Reading a nanobody interface on a Bacillota nucleotidyltransferase

The starting design is a 124-residue nanobody that sits across a helix and the C-terminal strand of its target, a nucleotidyltransferase from Bacillota. Every structure and every shift in binding here comes from computation, not experiment.

Target sequence: MNFGLPEHILQAILKELKKRENITRAVIFGSRAANNYQYNSDIDLAVYCEGKLPSGLWVDLDEAAGIYKVDLVDMDSHLDEKLRRRIEEQGVEIYRRR

Starting nanobody: QVQLVESGGGLVQPGGSLRLSCAASGFTFIRLAMAWFRQAPGKEREGVSWLDTIDDETTYVDSVKDRFTISRHNANNTVYLQMNMLKPEDTAIYYCAADTAYPTSRGSDNFDYWGQGTQVTVSS

This is the structural model for those sequences.
Amino acid sequence: MNFGLPEHILQAILKELKKRENITRAVIFGSRAANNYQYNSDIDLAVYCEGKLPSGLWVDLDEAAGIYKVDLVDMDSHLDEKLRRRIEEQGVEIYRRR
Amino acid sequence: QVQLVESGGGLVQPGGSLRLSCAASGFTFIRLAMAWFRQAPGKEREGVSWLDTIDDETTYVDSVKDRFTISRHNANNTVYLQMNMLKPEDTAIYYCAADTAYPTSRGSDNFDYWGQGTQVTVSS
Repeated sequence: MNFGLPEHILQAILKELKKRENITRAVIFGSRAANNYQYNSDIDLAVYCEGKLPSGLWVDLDEAAGIYKVDLVDMDSHLDEKLRRRIEEQGVEIYRRR
Repeated sequence: QVQLVESGGGLVQPGGSLRLSCAASGFTFIRLAMAWFRQAPGKEREGVSWLDTIDDETTYVDSVKDRFTISRHNANNTVYLQMNMLKPEDTAIYYCAADTAYPTSRGSDNFDYWGQGTQVTVSS
């Protein structure tokens, strides 16, 4: 399962996530999770954290994703409830901390 | 629904080679580590090789270093174990296993998904 992404892009994203010990879970949602993406579709990424979202995460993910745009959602922030439900129902887990 | 299926086992003479394959299907989540374990008759199951899929780092038990190579293809559905310079001591059932949480470890207790195994026999 690669969400229409080159393996090295997915690996680069995962490397950034594992550097932050307070990230407990991450899911890809949106068109890439639904297998309904275009070549240039954004990577919709939701993260779950203990405490606050790690500083610099957005920038590091943007760099890791190369030509792909990452739309980052902090699941522990104020979210529209419809968006939260959609992410939780449609998201495909790519990372979980033990 | 989730399956790991090993293949490529068989009978081989000492010094020979085999390539085991592990085909994965039905996973709706990413496997963060893949591993090969083996169990010889009358012995406990032991780890053989481990692959961290985030950085492709590989680890081997000392008895197989420089003879065995774990690898995977970019398709993410198949993991291999290339076994060279096989010895009678390598005779065992070989199992593929997957771990889905980080950090990964070598212990079998961390692997929740297992194949049914493939027999490797090295006759002296």

Numbering is sequential, not by an antibody scheme. The binder's CDR1 touches target Leu10 and Ile94, CDR2 follows the helix from target Gln11 to Lys18, and CDR3 runs beside target Tyr95 to Arg98. Each variant is made from the parent sequence, the best design so far, and its mutations carry forward only if it replaces that parent.

Q: What does p.Thr53Arg/p.Tyr102Phe do?

A: It is predicted to destabilize the complex greatly, leaving no reliable pose. In the parent, Thr53 makes a backbone hydrogen bond to target Gln11, while Tyr102 rests on target Lys18 and Tyr95. Arginine's bulk or the missing tyrosine hydroxyl could be responsible.

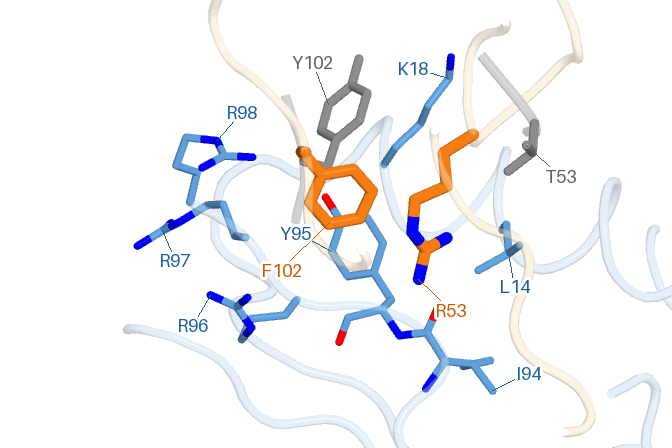
Overlaid on the parent's pose, p.Thr53Arg/p.Tyr102Phe appears with old side chains gray, new ones orange, and target residues, including Lys18 and Tyr95, blue. These views use one predicted model apiece and draw its polar contacts as dashes; a bond that most other predictions lack is treated as absent in the text.

Q: How does p.Asp56Tyr/p.Asp99Phe/p.Tyr102Ser fare?

A: It is a far poorer predicted binder and cannot be placed confidently. Asp56 hydrogen-bonds to target Gln11 and Asp99 forms a salt bridge with target Arg98. Removing both carboxylates and the Tyr102 ring probably strips away too much.

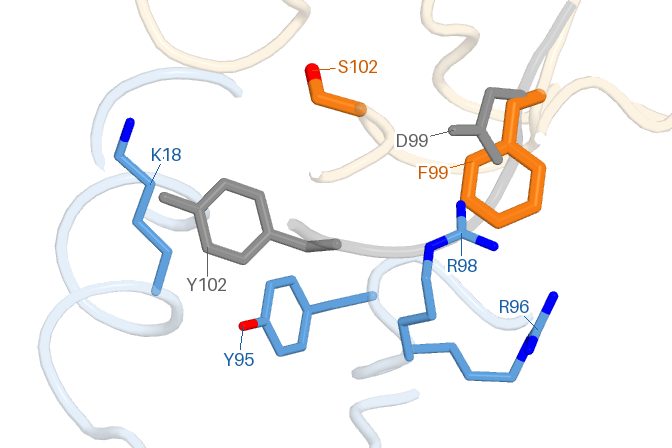
On the parent's pose, p.Asp99Phe/p.Tyr102Ser is drawn with target Tyr95 and Arg98.

Q: What about p.Phe27Leu/p.Ile30Leu/p.Tyr102Leu?

A: Severe destabilization is predicted, with no dependable pose. Phe27 only grazes target Met1, but Ile30 lies against target Leu10 and Ile94. Leucine keeps the hydrophobicity, yet may lack the shape needed at binder positions 30 or 102.

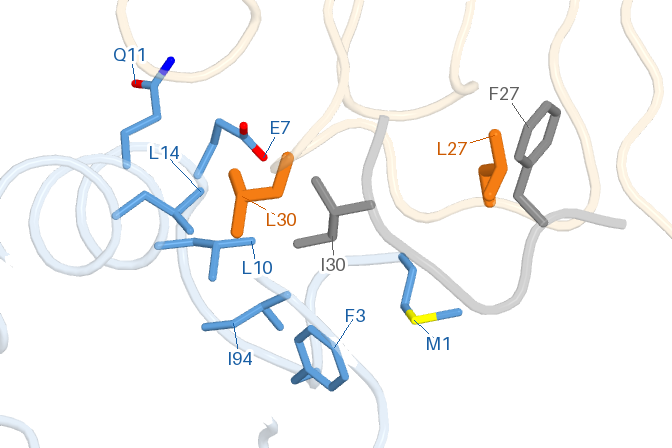
The parent's pose carries p.Phe27Leu/p.Ile30Leu beside target Met1, Leu10 and Ile94.

Q: What follows from p.Ile30Val/p.Thr100Asn?

A: The pair is predicted to stabilize the complex and enters the parent sequence. Val30 trades target Leu10 for Phe3, keeps target Ile94, and bonds backbone to backbone with target Glu93. Asn100 hydrogen-bonds to that glutamate, whereas Thr100 reaches target Arg96. Binder Phe29 and Leu32 gain packing on target Glu93 and Tyr95 respectively, suggesting that CDR1 settles closer to the strand.

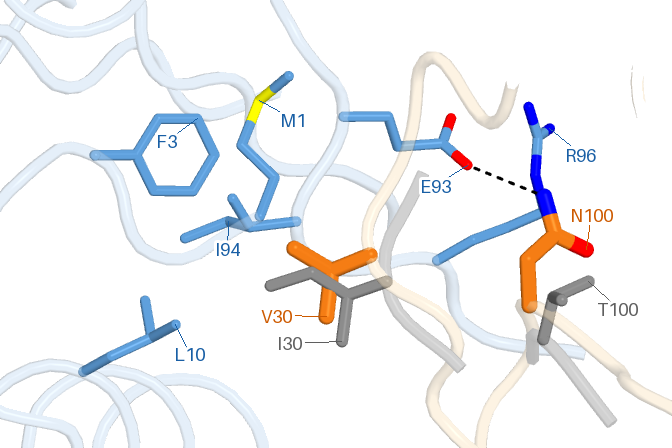
Here p.Ile30Val/p.Thr100Asn appears with target Phe3, Glu93, Ile94 and Arg96.

Q: How does p.Asp55Glu/p.Tyr102Ser compare?

A: It is a much poorer predicted binder, of uncertain placement. Glutamate retains the charge that pairs Asp55 with target Lys18, though at greater length. Serine cannot reproduce Tyr102's packing on target Lys18, Tyr95 and Arg97, perhaps the larger loss.

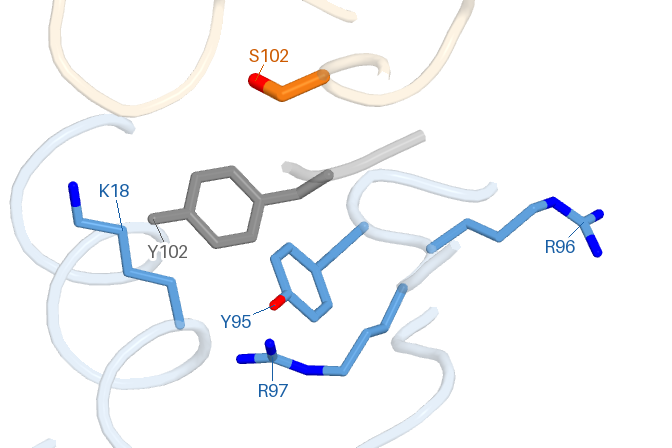
Superposed on the parent's pose, p.Tyr102Ser appears with target Lys18 and Tyr95.

Q: What comes of p.Leu32Thr/p.Ile54Val/p.Asp99Leu?

A: The modelled complex is strongly destabilized, and no clear pose emerges. The mutations shrink Leu32, which meets target Tyr95, and Ile54, which covers target Leu14, Lys15 and Lys18. They also take a polar partner from target Arg98. Any of these could matter.

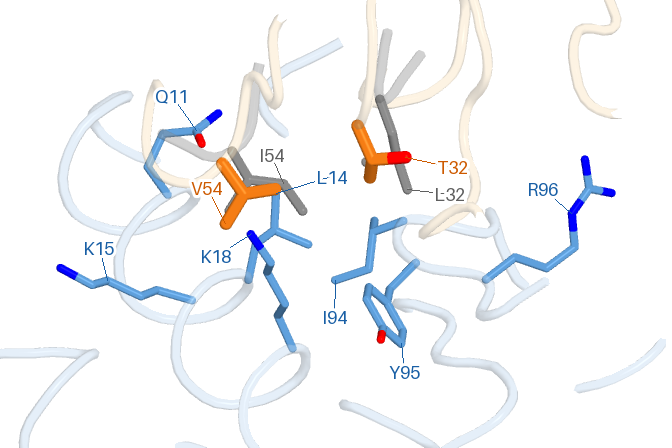
This view shows p.Leu32Thr/p.Ile54Val with target Leu14, Lys18 and Tyr95.

Q: What does p.Arg31Ile/p.Thr104Val change?

A: It gives a better predicted binder, which becomes the parent sequence. Position 31 has no lasting target contact either way, and Val104 merely brushes target Arg98, so direct contacts do not explain the gain. Elsewhere, Ile54 and Tyr102 gain hydrogen bonds to target Gln11 and Lys18 respectively, and Ser105 replaces Asn110 against target Arg98.

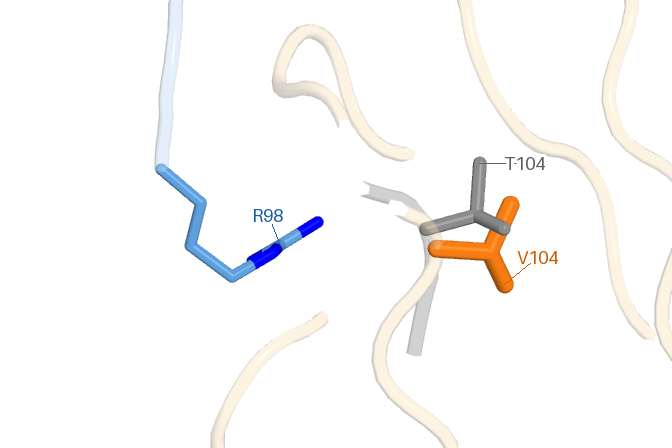
Target Arg98 is drawn with p.Thr104Val.

Q: And p.Phe29Lys/p.Asp99Ser/p.Asn110Gly?

A: These mutations are predicted to stabilize the complex, and all carry forward. Lys29 lies against target Glu93 as phenylalanine does, now with a complementary charge. At target Arg98, Ser99 substitutes a hydrogen bond for the salt bridge, Gly110 adds a backbone hydrogen bond and Pro103 adds packing, although Ala101 loses its backbone bond. No single mutation can claim the credit.

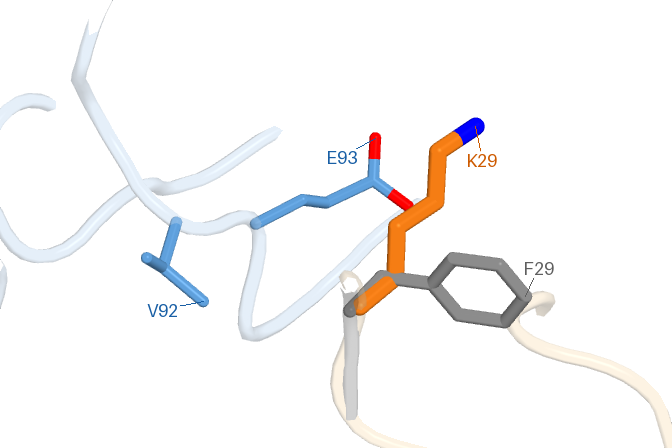
Target Val92 and Glu93 accompany p.Phe29Lys.

Q: Where does p.Leu32Ile/p.Ala101Glu lead?

A: To a far poorer predicted binder without a trustworthy pose. Leu32 nestles against target Leu14 and Tyr95, and Ala101 against target Arg98. Isoleucine's earlier branch or glutamate's size may fit badly, however attractive an acid beside arginine seems.

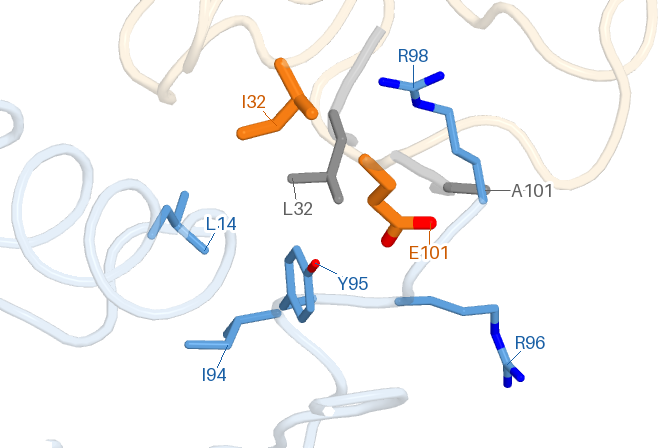
Here p.Leu32Ile/p.Ala101Glu appears with target Leu14, Tyr95 and Arg98.

Q: What is the effect of p.Asn100Gly/p.Ser105Asp?

A: Predicted binding is essentially unchanged, so the parent sequence stays. Glycine gives up Asn100's hydrogen bonds to target Glu93 and Arg96. Possibly in compensation, Asp105 leans on target Arg98 and Lys29 forms a salt bridge with target Glu93.

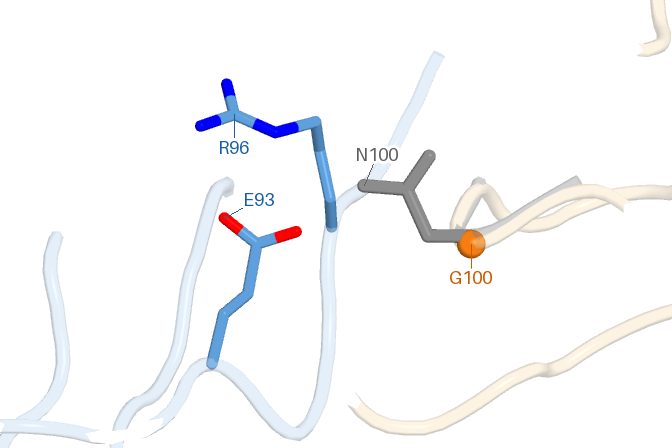
Target Glu93 and Arg96 are shown with p.Asn100Gly.

Q: How does p.Thr53Ala/p.Pro103Glu turn out?

A: It is predicted to destabilize the complex. Ala53 preserves the backbone bond to target Gln11. Glu103 forms a salt bridge with target Arg97 but forfeits proline's packing and backbone bond at target Arg98, a loss that new charge pairs here and elsewhere apparently fail to repay.

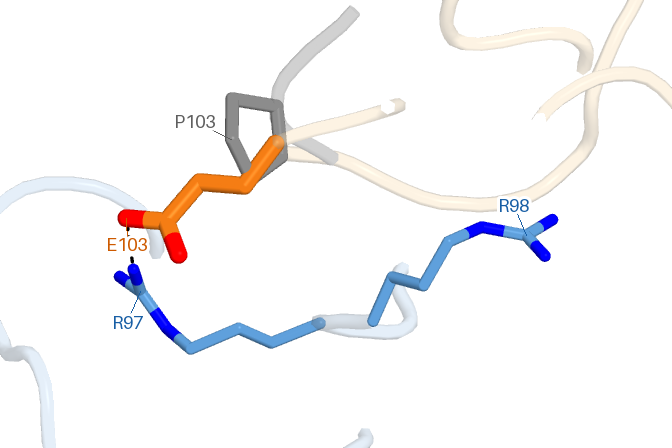
This view shows p.Pro103Glu with target Arg97 and Arg98.

Q: What happens with p.Lys29Tyr/p.Asn100Asp?

A: The result is a poorer predicted binder. Tyr29 still rests on target Glu93, but without a positive charge. Asp100 pairs with target Arg96 while approaching that same glutamate, so repulsion is plausible where neutral asparagine bonds to both.

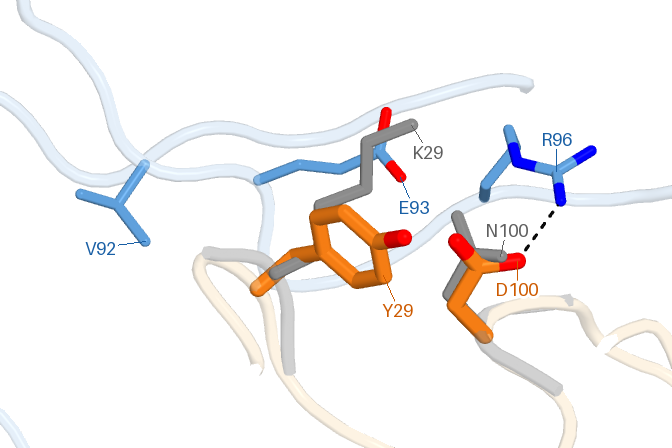
Target Glu93 and Arg96 accompany p.Lys29Tyr/p.Asn100Asp.

Q: What does p.Leu32Trp/p.Asp112Glu bring?

A: A large predicted destabilization. Trp32 adds contacts with target Lys18 and the Ile94 backbone, but Val30 leaves target Met1 and Phe3, as though the big ring displaces CDR1. Glu112 also loses aspartate's salt bridge to target Arg96.

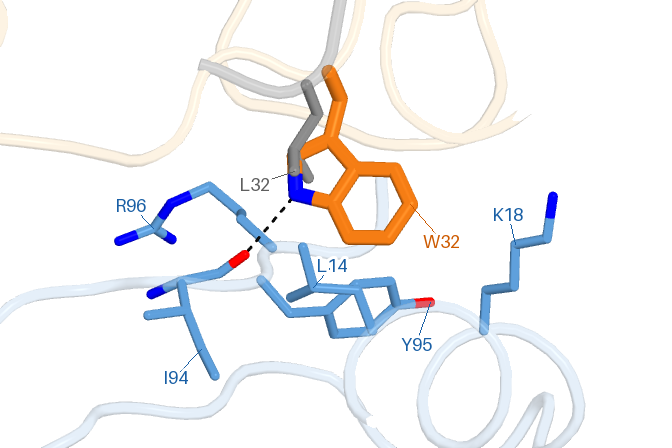
Here p.Leu32Trp appears with target Leu14, Lys18, Ile94 and Tyr95.

Q: How about p.Val30Leu/p.Leu32Val/p.Gly110Glu?

A: This is a much poorer predicted binder. Leu30 retains only target Ile94, losing the backbone pairing with target Glu93, and Val32 makes no steady contact. Binder links to target Glu7 and Gln11 also break. Together these losses seem to outweigh Glu110's new salt bridge with target Arg98.

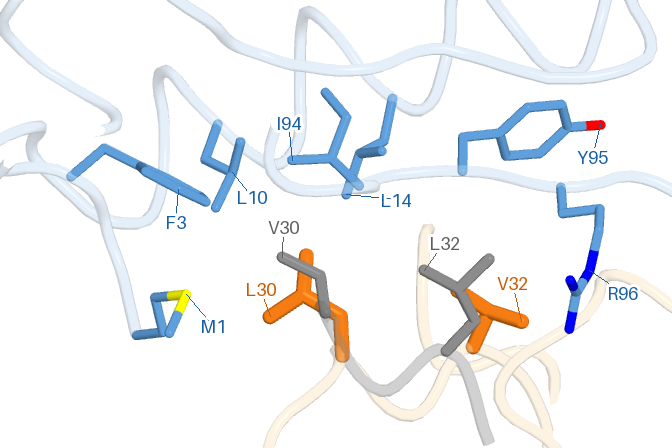
Target Phe3, Leu14, Ile94 and Tyr95 are drawn with p.Val30Leu/p.Leu32Val.

Q: What results from p.Asp55Gly/p.Pro103Phe?

A: The complex is predicted to be far less stable. Gly55 exchanges the salt bridge with target Lys18 for a backbone bond to target Gln11, which loses its bond from binder Asp56. Phe103 still touches target Arg98 but lacks proline's backbone bond. Both mutations may also loosen their loops.

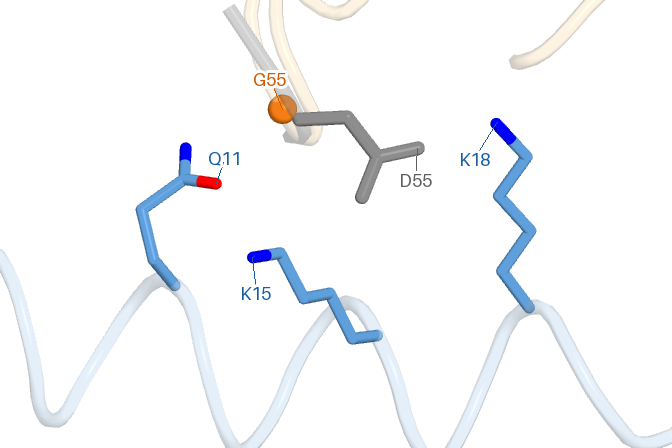
This view shows p.Asp55Gly with target Gln11, Lys15 and Lys18.

Q: How does p.Ile54Ser/p.Ser99Asn do?

A: It is predicted to destabilize the complex sharply, and its position is unresolved. Small, polar serine probably cannot replace Ile54 against target Leu14 and the carbon stems of Lys15 and Lys18. Asparagine may also disturb Ser99's hydrogen bond to target Arg98.

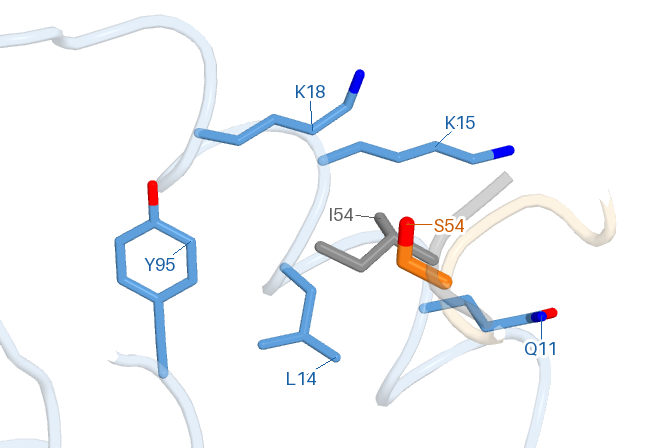
Set on the parent's pose, p.Ile54Ser appears with target Leu14, Lys15 and Lys18.

Q: What does p.Lys29Arg/p.Val30Lys do?

A: It yields a far poorer predicted binder with no convincing pose. Arginine conserves the charge beside target Glu93. The likelier trouble is a long, charged lysine where Val30 meets hydrophobic target Met1, Phe3 and Ile94.

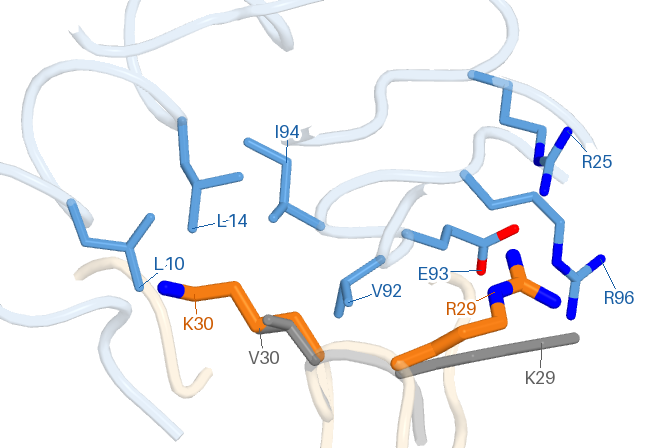
The parent's pose carries p.Lys29Arg/p.Val30Lys beside target Glu93 and Ile94.

The best design overall carries p.Phe29Lys/p.Ile30Val/p.Arg31Ile/p.Asp99Ser/p.Thr100Asn/p.Thr104Val/p.Asn110Gly and is a far better predicted binder than the start, with a confidently modelled interface.

Final nanobody: QVQLVESGGGLVQPGGSLRLSCAASGFTKVILAMAWFRQAPGKEREGVSWLDTIDDETTYVDSVKDRFTISRHNANNTVYLQMNMLKPEDTAIYYCAASNAYPVSRGSDGFDYWGQGTQVTVSS

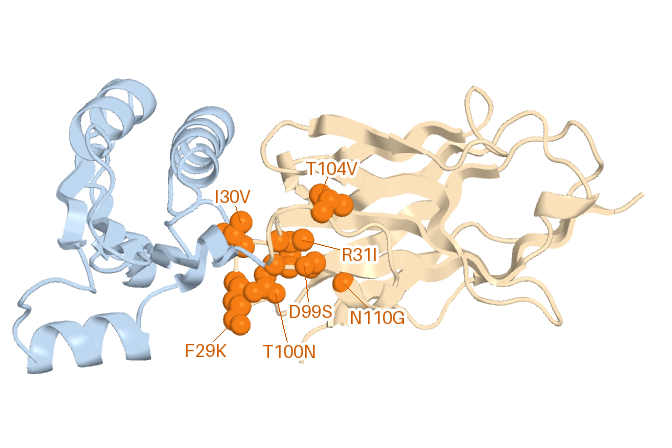
The whole final complex shows the target in pale blue, the binder in pale orange, and side chains that differ from the start as orange spheres.

The predictions favor a binder that holds helix and strand together, though grouped mutations make each preference an inference. In CDR1 they favor closely fitted hydrophobic side chains: Val30 against target Met1, Phe3 and Ile94, and Leu32 against target Leu14 and Tyr95. Along the helix, hydrophobic Ile54 supplies packing, while Asp55, Asp56 and framework Arg72 complement target Lys18, Gln11 and Glu7 respectively.

In CDR3 they favor Tyr102, its ring on target Lys18 and Tyr95 and its backbone paired with target Arg96 and Arg98. Compact Ser99, Ala101, Pro103 and Gly110 surround target Arg98, Asp112 pairs with target Arg96, and a neutral residue suits position 100. The predictions argue against replacing Tyr102, reshaping Leu32, enlarging Val30, shrinking Ile54 or placing an acid beside target Glu93, and against adding salt bridges at the expense of existing packing and backbone hydrogen bonds.